# Mutating a minibinder against a C2 domain protein from the olive family

Target sequence: MVEEEPRAYLSVRLILARDIDGATMNLNGYRRRYQAILWVCPGDEYITDIAFGLPNPCWNCTSQFSIGIYEPYFLHVEVYRIGSKLDPGTSNGIVLVGKTRIPVPKLDHKICGSYVLVRPNYDAASGSGCIAEGQVVIGMETGRL

Starting binder: GESKRYIIVLVDYDEDGEPLVTFAIFEFESDEELEDYLEFLRQHVGPEGRIVVYEMESEEEAQEKFEDSYMREYERAARRARQ

The predicted pose of the binder on its target:
């Protein structure tokens, strides 16, 4: 008999991103395409549908993860822009727009926050760097299974 | 009470010593609510991690402090990782 650890759920509502992807001109009015990837444990990822629109794409989607109750967990969020031939400013394909790592709330709690996205500074002339640009608005709720 | 807005920065490190930084904006209705949240966050930092709190005075100042504070804490964490 395998010992079974008490389980909890984490419900995540990814509402929207705000003020993202500001370095790229949108010259043709093309609606930019954005997708997010969320996970707590590697290998158990939720991938959103594509949201359209710069700079505030909206998903308003919900995902759920199974977690334990005894250890602090983090929700990882990565936002990507999906390139298109119809948008010349995106010819470089899929690009990480930003990421964040969010503490999962205490069991039986609900919190909504705005979390800053960071990405590597691809143009850094000297030294390491990340660029903090944009945010994701995320609601989280934990409960017992 | 009157709600206040805060920038909360959580700084920690991964297994390779690279900094892991979270930046969040929250509103709390009281100092007690803020302290309860900070106590919770302490469970999410390792022994080398830090929690830094900035109280926002205005939207414009908050945005400036947010960007500067993030980069300052990230650079501090990166220097520590290189030791």
């Amino acid at each position: 008999m395998v010992e079974e650890e008490p389980r909890a759920y984490l419900s995540v509502r990814l509402i929207l991103a705000r003020d993202i992807d500001g370095a790229t001109m949108n010259l043709n009015g093309y609606r930019r395409r954005y997708q997010a990837i969320l996970w707590v444990c590697p290998g158990d990822e939720y991938i959103t549908d594509i949201a359209f629109g710069l700079p505030n794409p909206c998903w308003n989607c919900t995902s759920q993860f199974s977690i334990g109750i005894y250890e602090p967990y983090f929700l990882h969020v990565e936002v990507y822009r999906i390139g298109s031939k119809l948008d010349p400013g995106t010819s470089n394909g899929i690009v990480l727009v930003g990421k964040t790592r969010i503490p999962v709330p205490k069991l039986d709690h609900k919190i909504c926050g705005s979390y800053v996205l960071v990405r590597p500074n691809y143009d850094a002339a000297s030294g390491s760097g990340c660029i903090a640009e944009g945010q994701v608005v995320i609601g989280m709720e934990t409960g017992r299974l | 009470g009157e709600s206040k807005r805060y920038i909360i920065v959580l700084v920690d490190y991964d297994e390779d010593g690279e900094p892991l930084v979270t930046f969040a904006i929250f509103e709390f209705e009281s100092d007690e609510e803020l302290e309860d949240y900070l106590e919770f966050l302490r469970q999410h930092v390792g022994p080398e991690g830090r929690i830094v709190v900035y109280e926002m005075e205005s939207e414009e100042e908050a945005q400036e402090k947010f960007e500067d504070s993030y980069m300052r804490e990230y650079e501090r964490a990166a220097r520590r990782a290189r030791q």

The target was a C2 domain-containing protein from Oleaceae, or possibly one domain of it, and the binder was an 83-residue miniprotein. Nothing was tested at the bench: all structures and effects on binding were computed.

The site ran along a target strand from Ile111 to Val118, with Pro72 to Phe74 and Arg101 to Lys106 on one flank and Cys130 and Ala132 on the other. The binder's second strand paired with the backbone of target Ser114 and Val116, and its two helices each covered a flank. Every round mutated the template, meaning the best binder so far.

Round 1. Gln43Trp in the first helix and Phe66Met in the second were together predicted to be harmless, with no gain. Gln43 had only grazed target Pro72, whereas tryptophan lay against both Glu71 and Pro72. Methionine kept the contact with target Val116, but binder Met71 left target Cys130. The starting design remained the template.

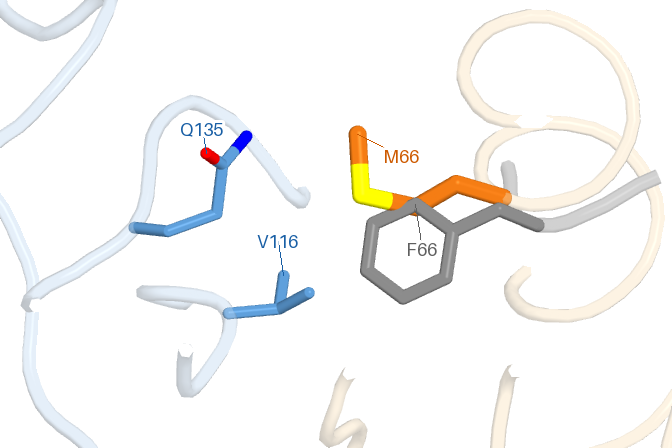
Phe66Met beside target Val116 and Gln135, with the old side chain gray, the new one orange and target residues blue. Dashes in these pictures mark polar contacts in a single prediction; the discussion ignores those that don't recur across predictions.

Round 2. Leu20Trp, in the second strand, was far inferior by the score. Leucine had sat just within reach of target Arg101, and the mutant could not be placed reliably. The bulky indole may not have fitted, though there were no trustworthy contacts to confirm this.

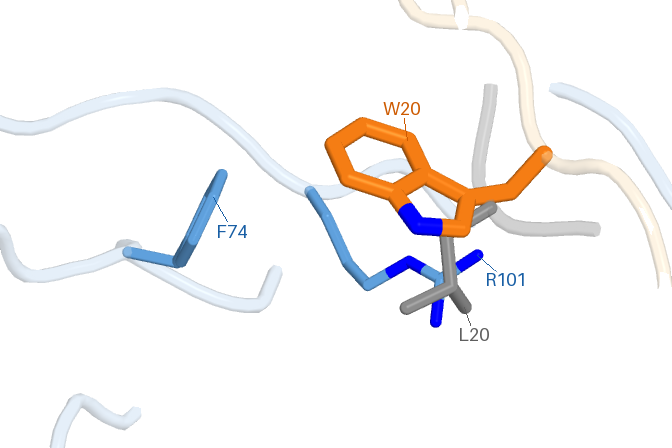
Leu20Trp near target Phe74 and Arg101.

Round 3. Pairing Leu10Phe in the first strand with Leu41Ile in the first helix was predicted to be harmful. The leucines had rested on target Phe74 and Pro103, respectively. Both replacements were also hydrophobic, which suggested a problem of shape, but the modelled complex was too uncertain to show one, and neither mutation could be singled out.

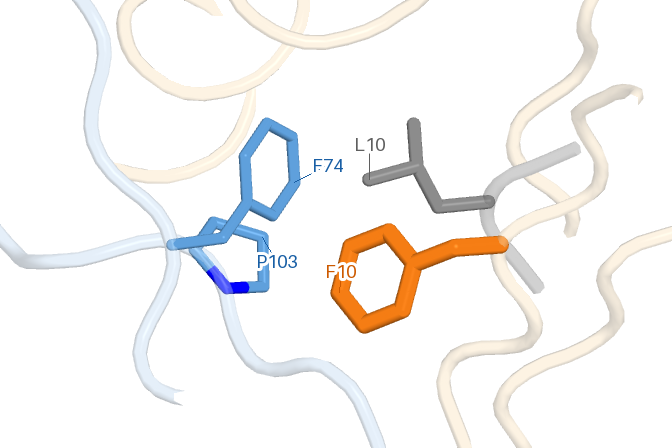
Leu10Phe with target Phe74 and Pro103.

Round 4. Phe40His, in the first helix, was predicted to be helpful and entered the template. Phenylalanine had leaned on Pro105 and Lys106 in a target loop. Histidine kept that packing and added hydrogen bonds to the backbone of Val104 and Lys106. Loops often leave backbone groups exposed, which probably explained the advantage of a compact polar ring. Elsewhere, binder Tyr70 left target Ala132 and replaced Met71 against target Cys130.

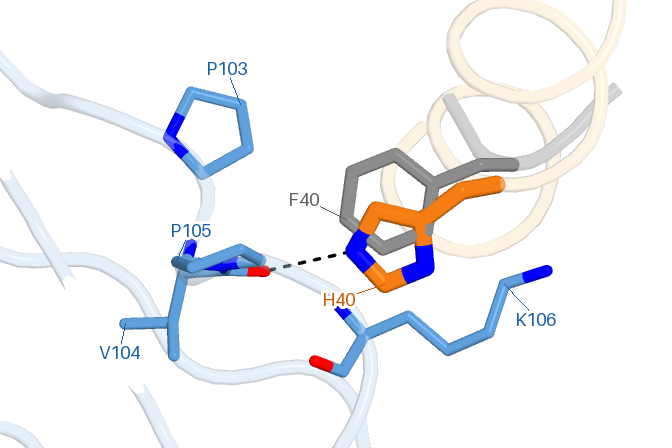
Phe40His alongside target Pro103, Val104, Pro105 and Lys106.

Round 5. Phe66Val scored about level with the template and was not kept. In the template, the ring reached target Val116, Val118 and Ala132, while valine met only Val116. The wider coverage apparently counted for little.

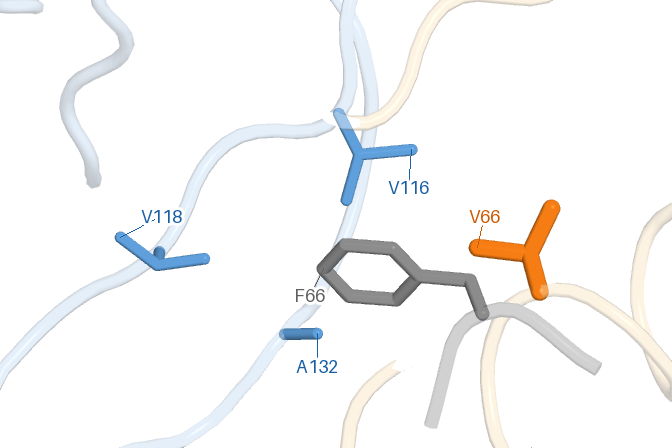
Phe66Val facing target Val116, Val118 and Ala132.

Round 6. With His40Trp and Phe66Trp, the design was inferior by the score. Trp40 still packed against the target loop and bonded to Val104, but lost the hydrogen bond to Lys106. Trp66, despite its size, reached only target Val116, and binder Tyr70 shifted from target Cys130 to Ala132. Either mutation could have been responsible.

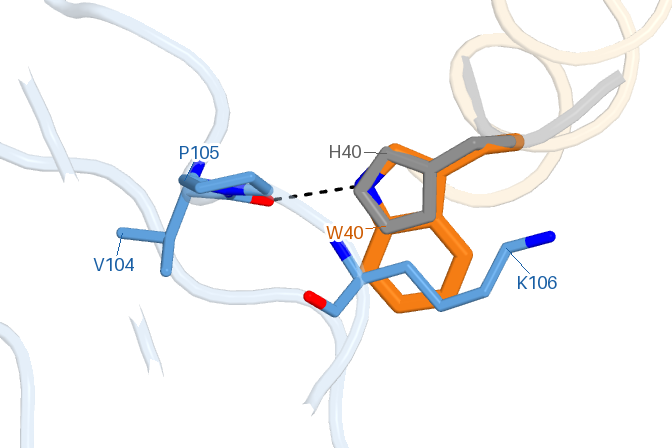
His40Trp beside target Val104, Pro105 and Lys106.

Round 7. His40Tyr plus Phe66Ile was predicted to be harmful. Tyrosine kept the loop packing and hydrogen-bonded to the backbone of target Val104, Pro105 and Lys106, while isoleucine retained only Val116. Binder Gln63 also gained a hydrogen bond to target Gln135. These contacts did not readily explain the decline: additional hydrogen bonds were no guarantee of a better design.

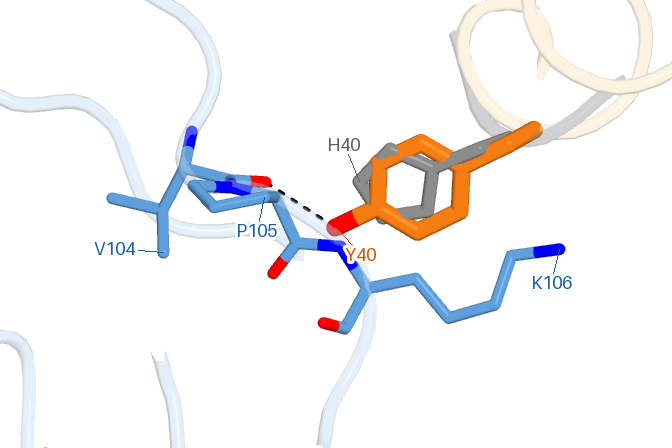
His40Tyr beside target Val104, Pro105 and Lys106.

Round 8. Phe66Val and Ser69Leu, both in the second helix, gave a design far superior by the score, and it became the template. Val66 only brushed target Val116 and Gln135, and neither residue at 69 made lasting contact with the target. The gains lay elsewhere: binder Glu59 formed a salt bridge with target Arg18, Gln63 bonded to target Gln135, and Tyr70 regained target Ala132. Since Phe66Val alone had been neutral on the same template, Ser69Leu made the difference, at least alongside valine. Leucine favors helices more than serine does, and it may have steadied or repositioned this one.

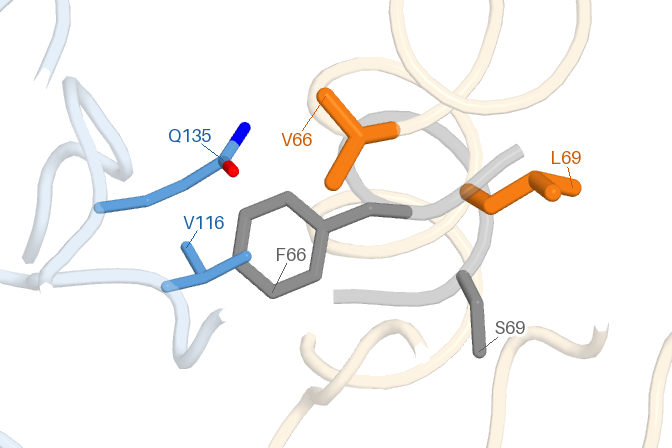
Phe66Val and Ser69Leu with target Val116 and Gln135, the old binder overlaid on the new pose.

Round 9. Gln63Phe, in the second helix, was predicted to be very harmful. The hydrogen bond to target Gln135 vanished, and the ring found no stable partner. The binder also lost its salt bridge to target Arg18 and its packing on Ala132, suggesting a disturbance along the helix.

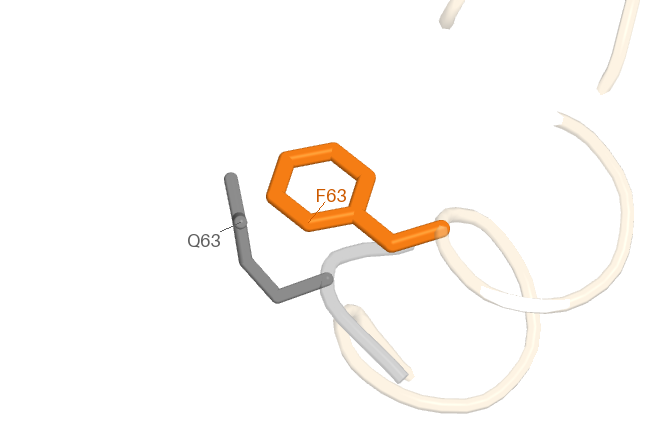
Gln63Phe, with the old binder overlaid on the new pose and no target residue near enough to draw.

Round 10. Leu41Val with Gln63Met was predicted to be harmless, and the template stood. Valine stayed on target Pro103, although binder Leu10 lost target Phe74. Methionine exchanged the hydrogen bond for packing against target Arg18 and Gln135. A flexible chain that stayed in touch with the target seemed an adequate substitute for glutamine.

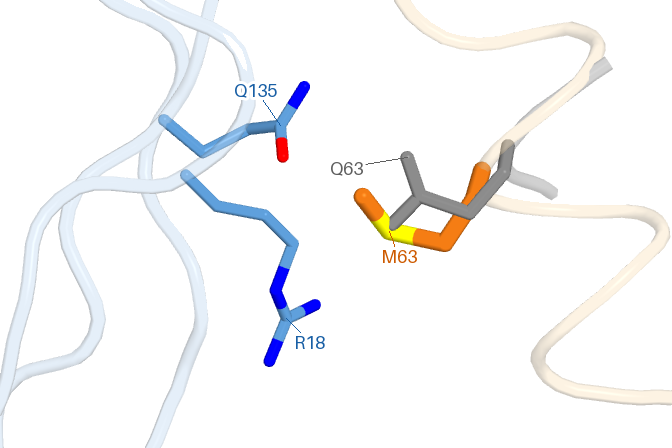
Gln63Met near target Arg18 and Gln135.

Round 11. His40Trp and the second-helix mutation Tyr70Trp left the score about unchanged, so neither was adopted. Trp40 again lacked the hydrogen bond to target Lys106. Trp70 kept tyrosine's contacts with target Val118 and Ala132 and extended to Cys130 and Ile131. A gain there may have offset a loss at 40, but neither mutation was tried alone.

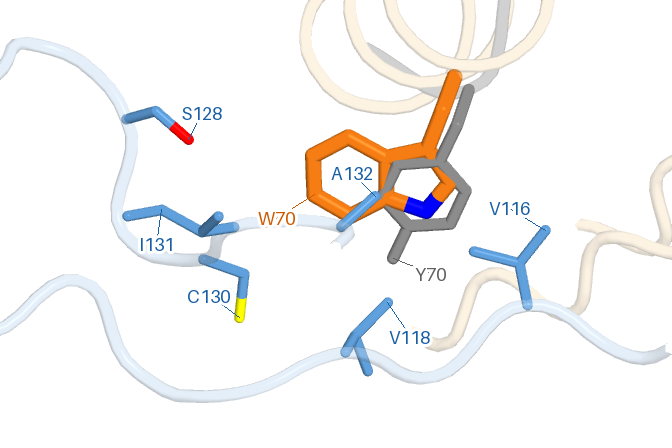
Tyr70Trp among target residues including Val118, Cys130, Ile131 and Ala132.

Round 12. Two second-strand mutations, Ala24Leu and Phe28Tyr, made the design far inferior by the score. Leucine added target Pro103 to alanine's contact with Tyr115, but Tyr28 all but lost phenylalanine's hold on target Ile111. Binder Leu10 and Phe26 also parted from target Phe74 and Cys112, respectively. Extra bulk may have pushed neighboring contacts apart.

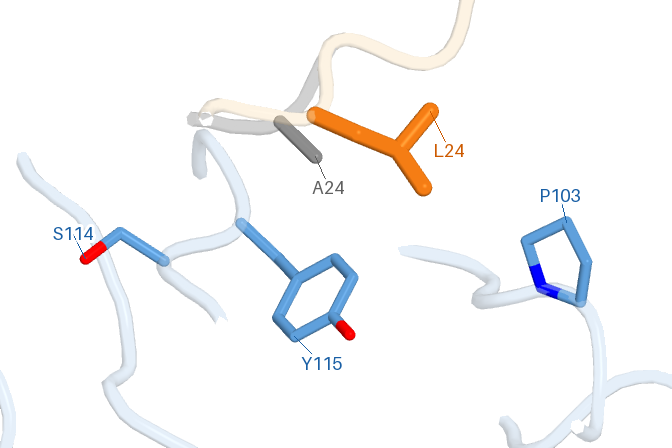
Ala24Leu with target Pro103, Ser114 and Tyr115.

Round 13. Phe26Ile in the second strand and Tyr37Lys in the first helix were jointly predicted to be very harmful. Phe26 had spread across target Ile111, Cys112, Gly113 and Tyr115, whereas isoleucine reached only Ile111. Lys37 kept tyrosine's contact with Ile111 but brought a charge near that hydrophobic side chain, and binder Leu10 lost target Phe74. Losing either aromatic ring could have mattered.

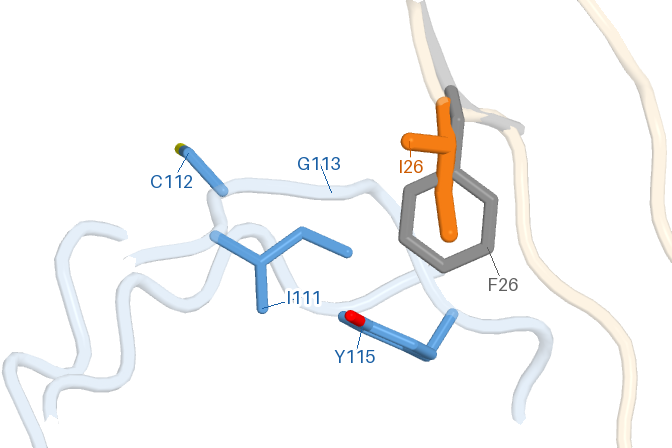
Phe26Ile with target Ile111, Cys112, Gly113 and Tyr115.

Round 14. Arg5Ile, in the first strand, together with Phe26Tyr was superior by the score, and both were carried forward. Tyrosine preserved the ring's packing and added a hydrogen bond to target Tyr115. Position 5 had no regular contact with the target before or after, though isoleucine suits strands and may have helped the fold. The new bond was a plausible cause, but the credit could not be divided.

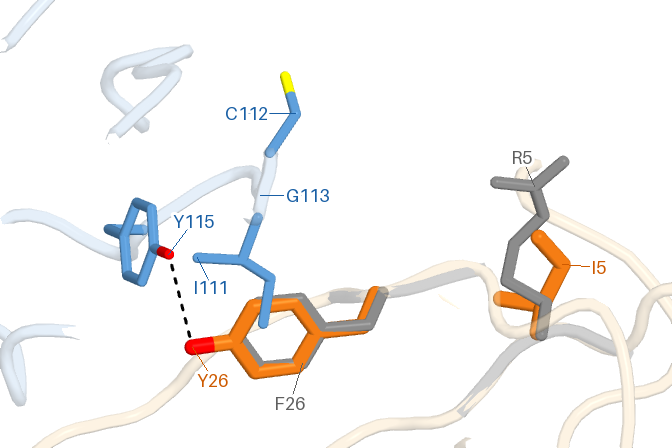
Phe26Tyr and Arg5Ile, shown with target Ile111, Cys112, Gly113 and Tyr115.

Round 15. Gln43Leu was predicted to be harmless but did not displace the template. Both side chains merely skimmed target Pro72. As in round 1, this position seemed to have little influence.

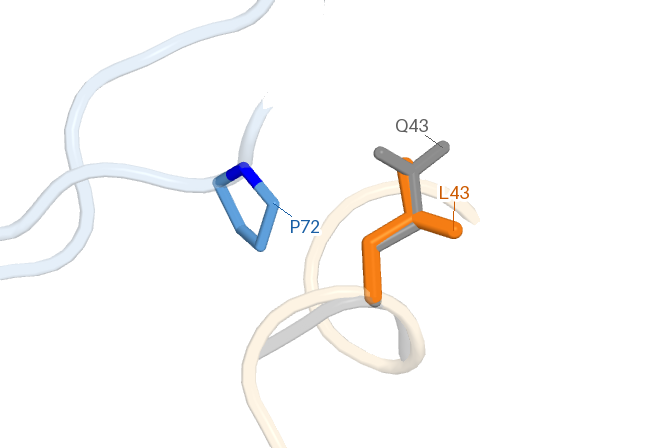
Gln43Leu near target Pro72.

Round 16. Leu20Glu and Ala24Gln roughly tied with the template and were left out. Glutamate kept the packing that leucine by then made on target Arg101 and added a salt bridge. Gln24 reached target Pro103 as well as Tyr115, so a larger residue could be accommodated there, at least in this pair. The salt bridge may have been cancelled by a cost at 24, or by that of stripping water from the charges.

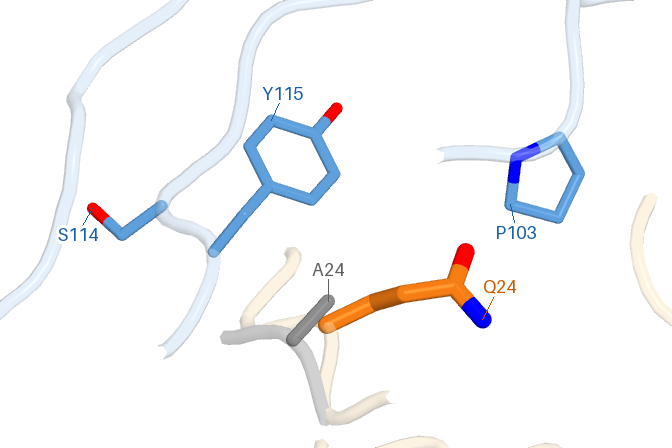
Ala24Gln with target Pro103, Ser114 and Tyr115.

Round 17. Combining Ala24Ile with Tyr74Glu, in the second helix, was predicted to be harmful. Isoleucine added target Pro103 to the Tyr115 contact, while binder Phe28 came away from target Ile111. Glu74 scarcely reached target Cys130, where tyrosine had rested. Crowding at 24 and the missing ring at 74 were both possible causes.

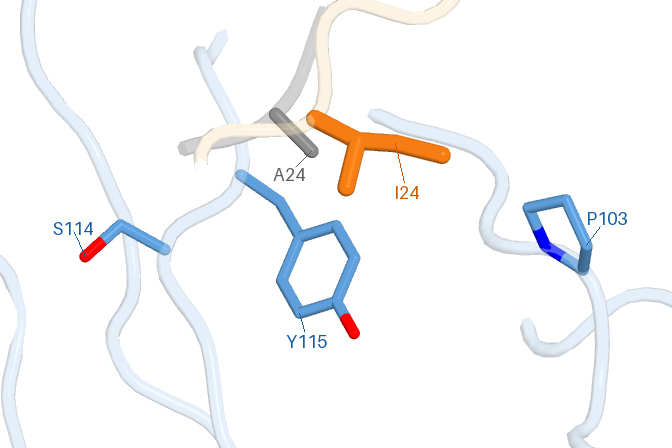
Ala24Ile with target Pro103, Ser114 and Tyr115.

Round 18. Ile25Val in the second strand and Glu59Asp in the second helix were predicted to be harmless, leaving the template as it was. Residue 25 bonded to target Ser114 through its backbone, which valine did too, and aspartate preserved the salt bridge to target Arg18. Both shorter residues apparently retained the chemistry that mattered.

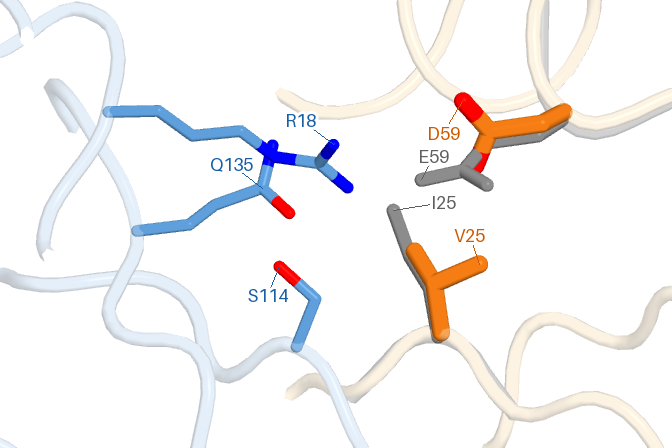
Ile25Val and Glu59Asp with target Arg18, Ser114 and Gln135.

Round 19. Gln63Ala with Tyr70Gln was inferior by the score. Alanine could not make the hydrogen bond to target Gln135, and Gln70 kept target Ala132 but gave up Val118 and Cys130. Each probably loosened the second helix's modelled grip, in unknown proportion.

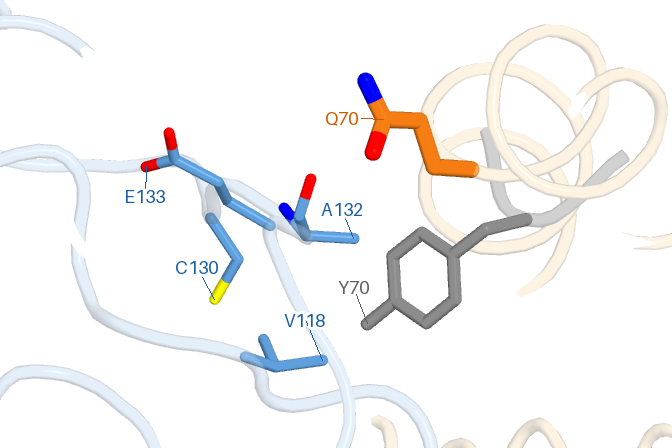
Tyr70Gln near target Val118, Cys130, Ala132 and Glu133.

The best design was the template from round 14. It carried Arg5Ile, Phe26Tyr, Phe40His, Phe66Val and Ser69Leu, was far superior to the start by the score, and had a confidently predicted interface.

Final binder: GESKIYIIVLVDYDEDGEPLVTFAIYEFESDEELEDYLEHLRQHVGPEGRIVVYEMESEEEAQEKVEDLYMREYERAARRARQ

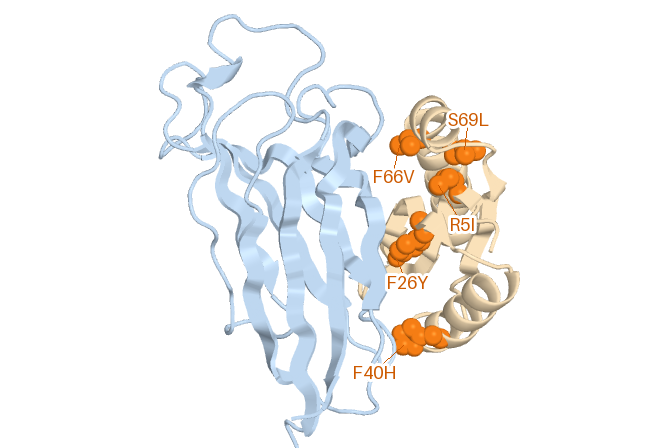
The final complex, with the target pale blue, the binder pale orange and side chains that differ from the start as orange spheres.

Overall, the predictions favored a binder whose residues 23 and 25 paired with the backbone of target Val116 and Ser114, supported by an aromatic ring at 26, tyrosine in the best design. Binder Phe28 and Tyr37 covered target Ile111, while Leu10, Leu41 and His44 covered the patch around target Phe74 and Pro103. At 40, histidine suited the target loop best, combining packing with backbone hydrogen bonds.

Along the second helix, the predictions favored an acid at 59 for target Arg18, glutamine or methionine at 63 for target Gln135, and aromatics at 70 and 74 over target Val118, Cys130 and Ala132. They also strongly favored Leu69 alongside Val66, although that pair hardly met the target. The clearest things to avoid were tryptophan at 20 and phenylalanine at 63. Paired mutations argued less firmly against leucine or isoleucine at 24, Phe10 with Ile41, and removing the rings at 26, 37, 70 or 74.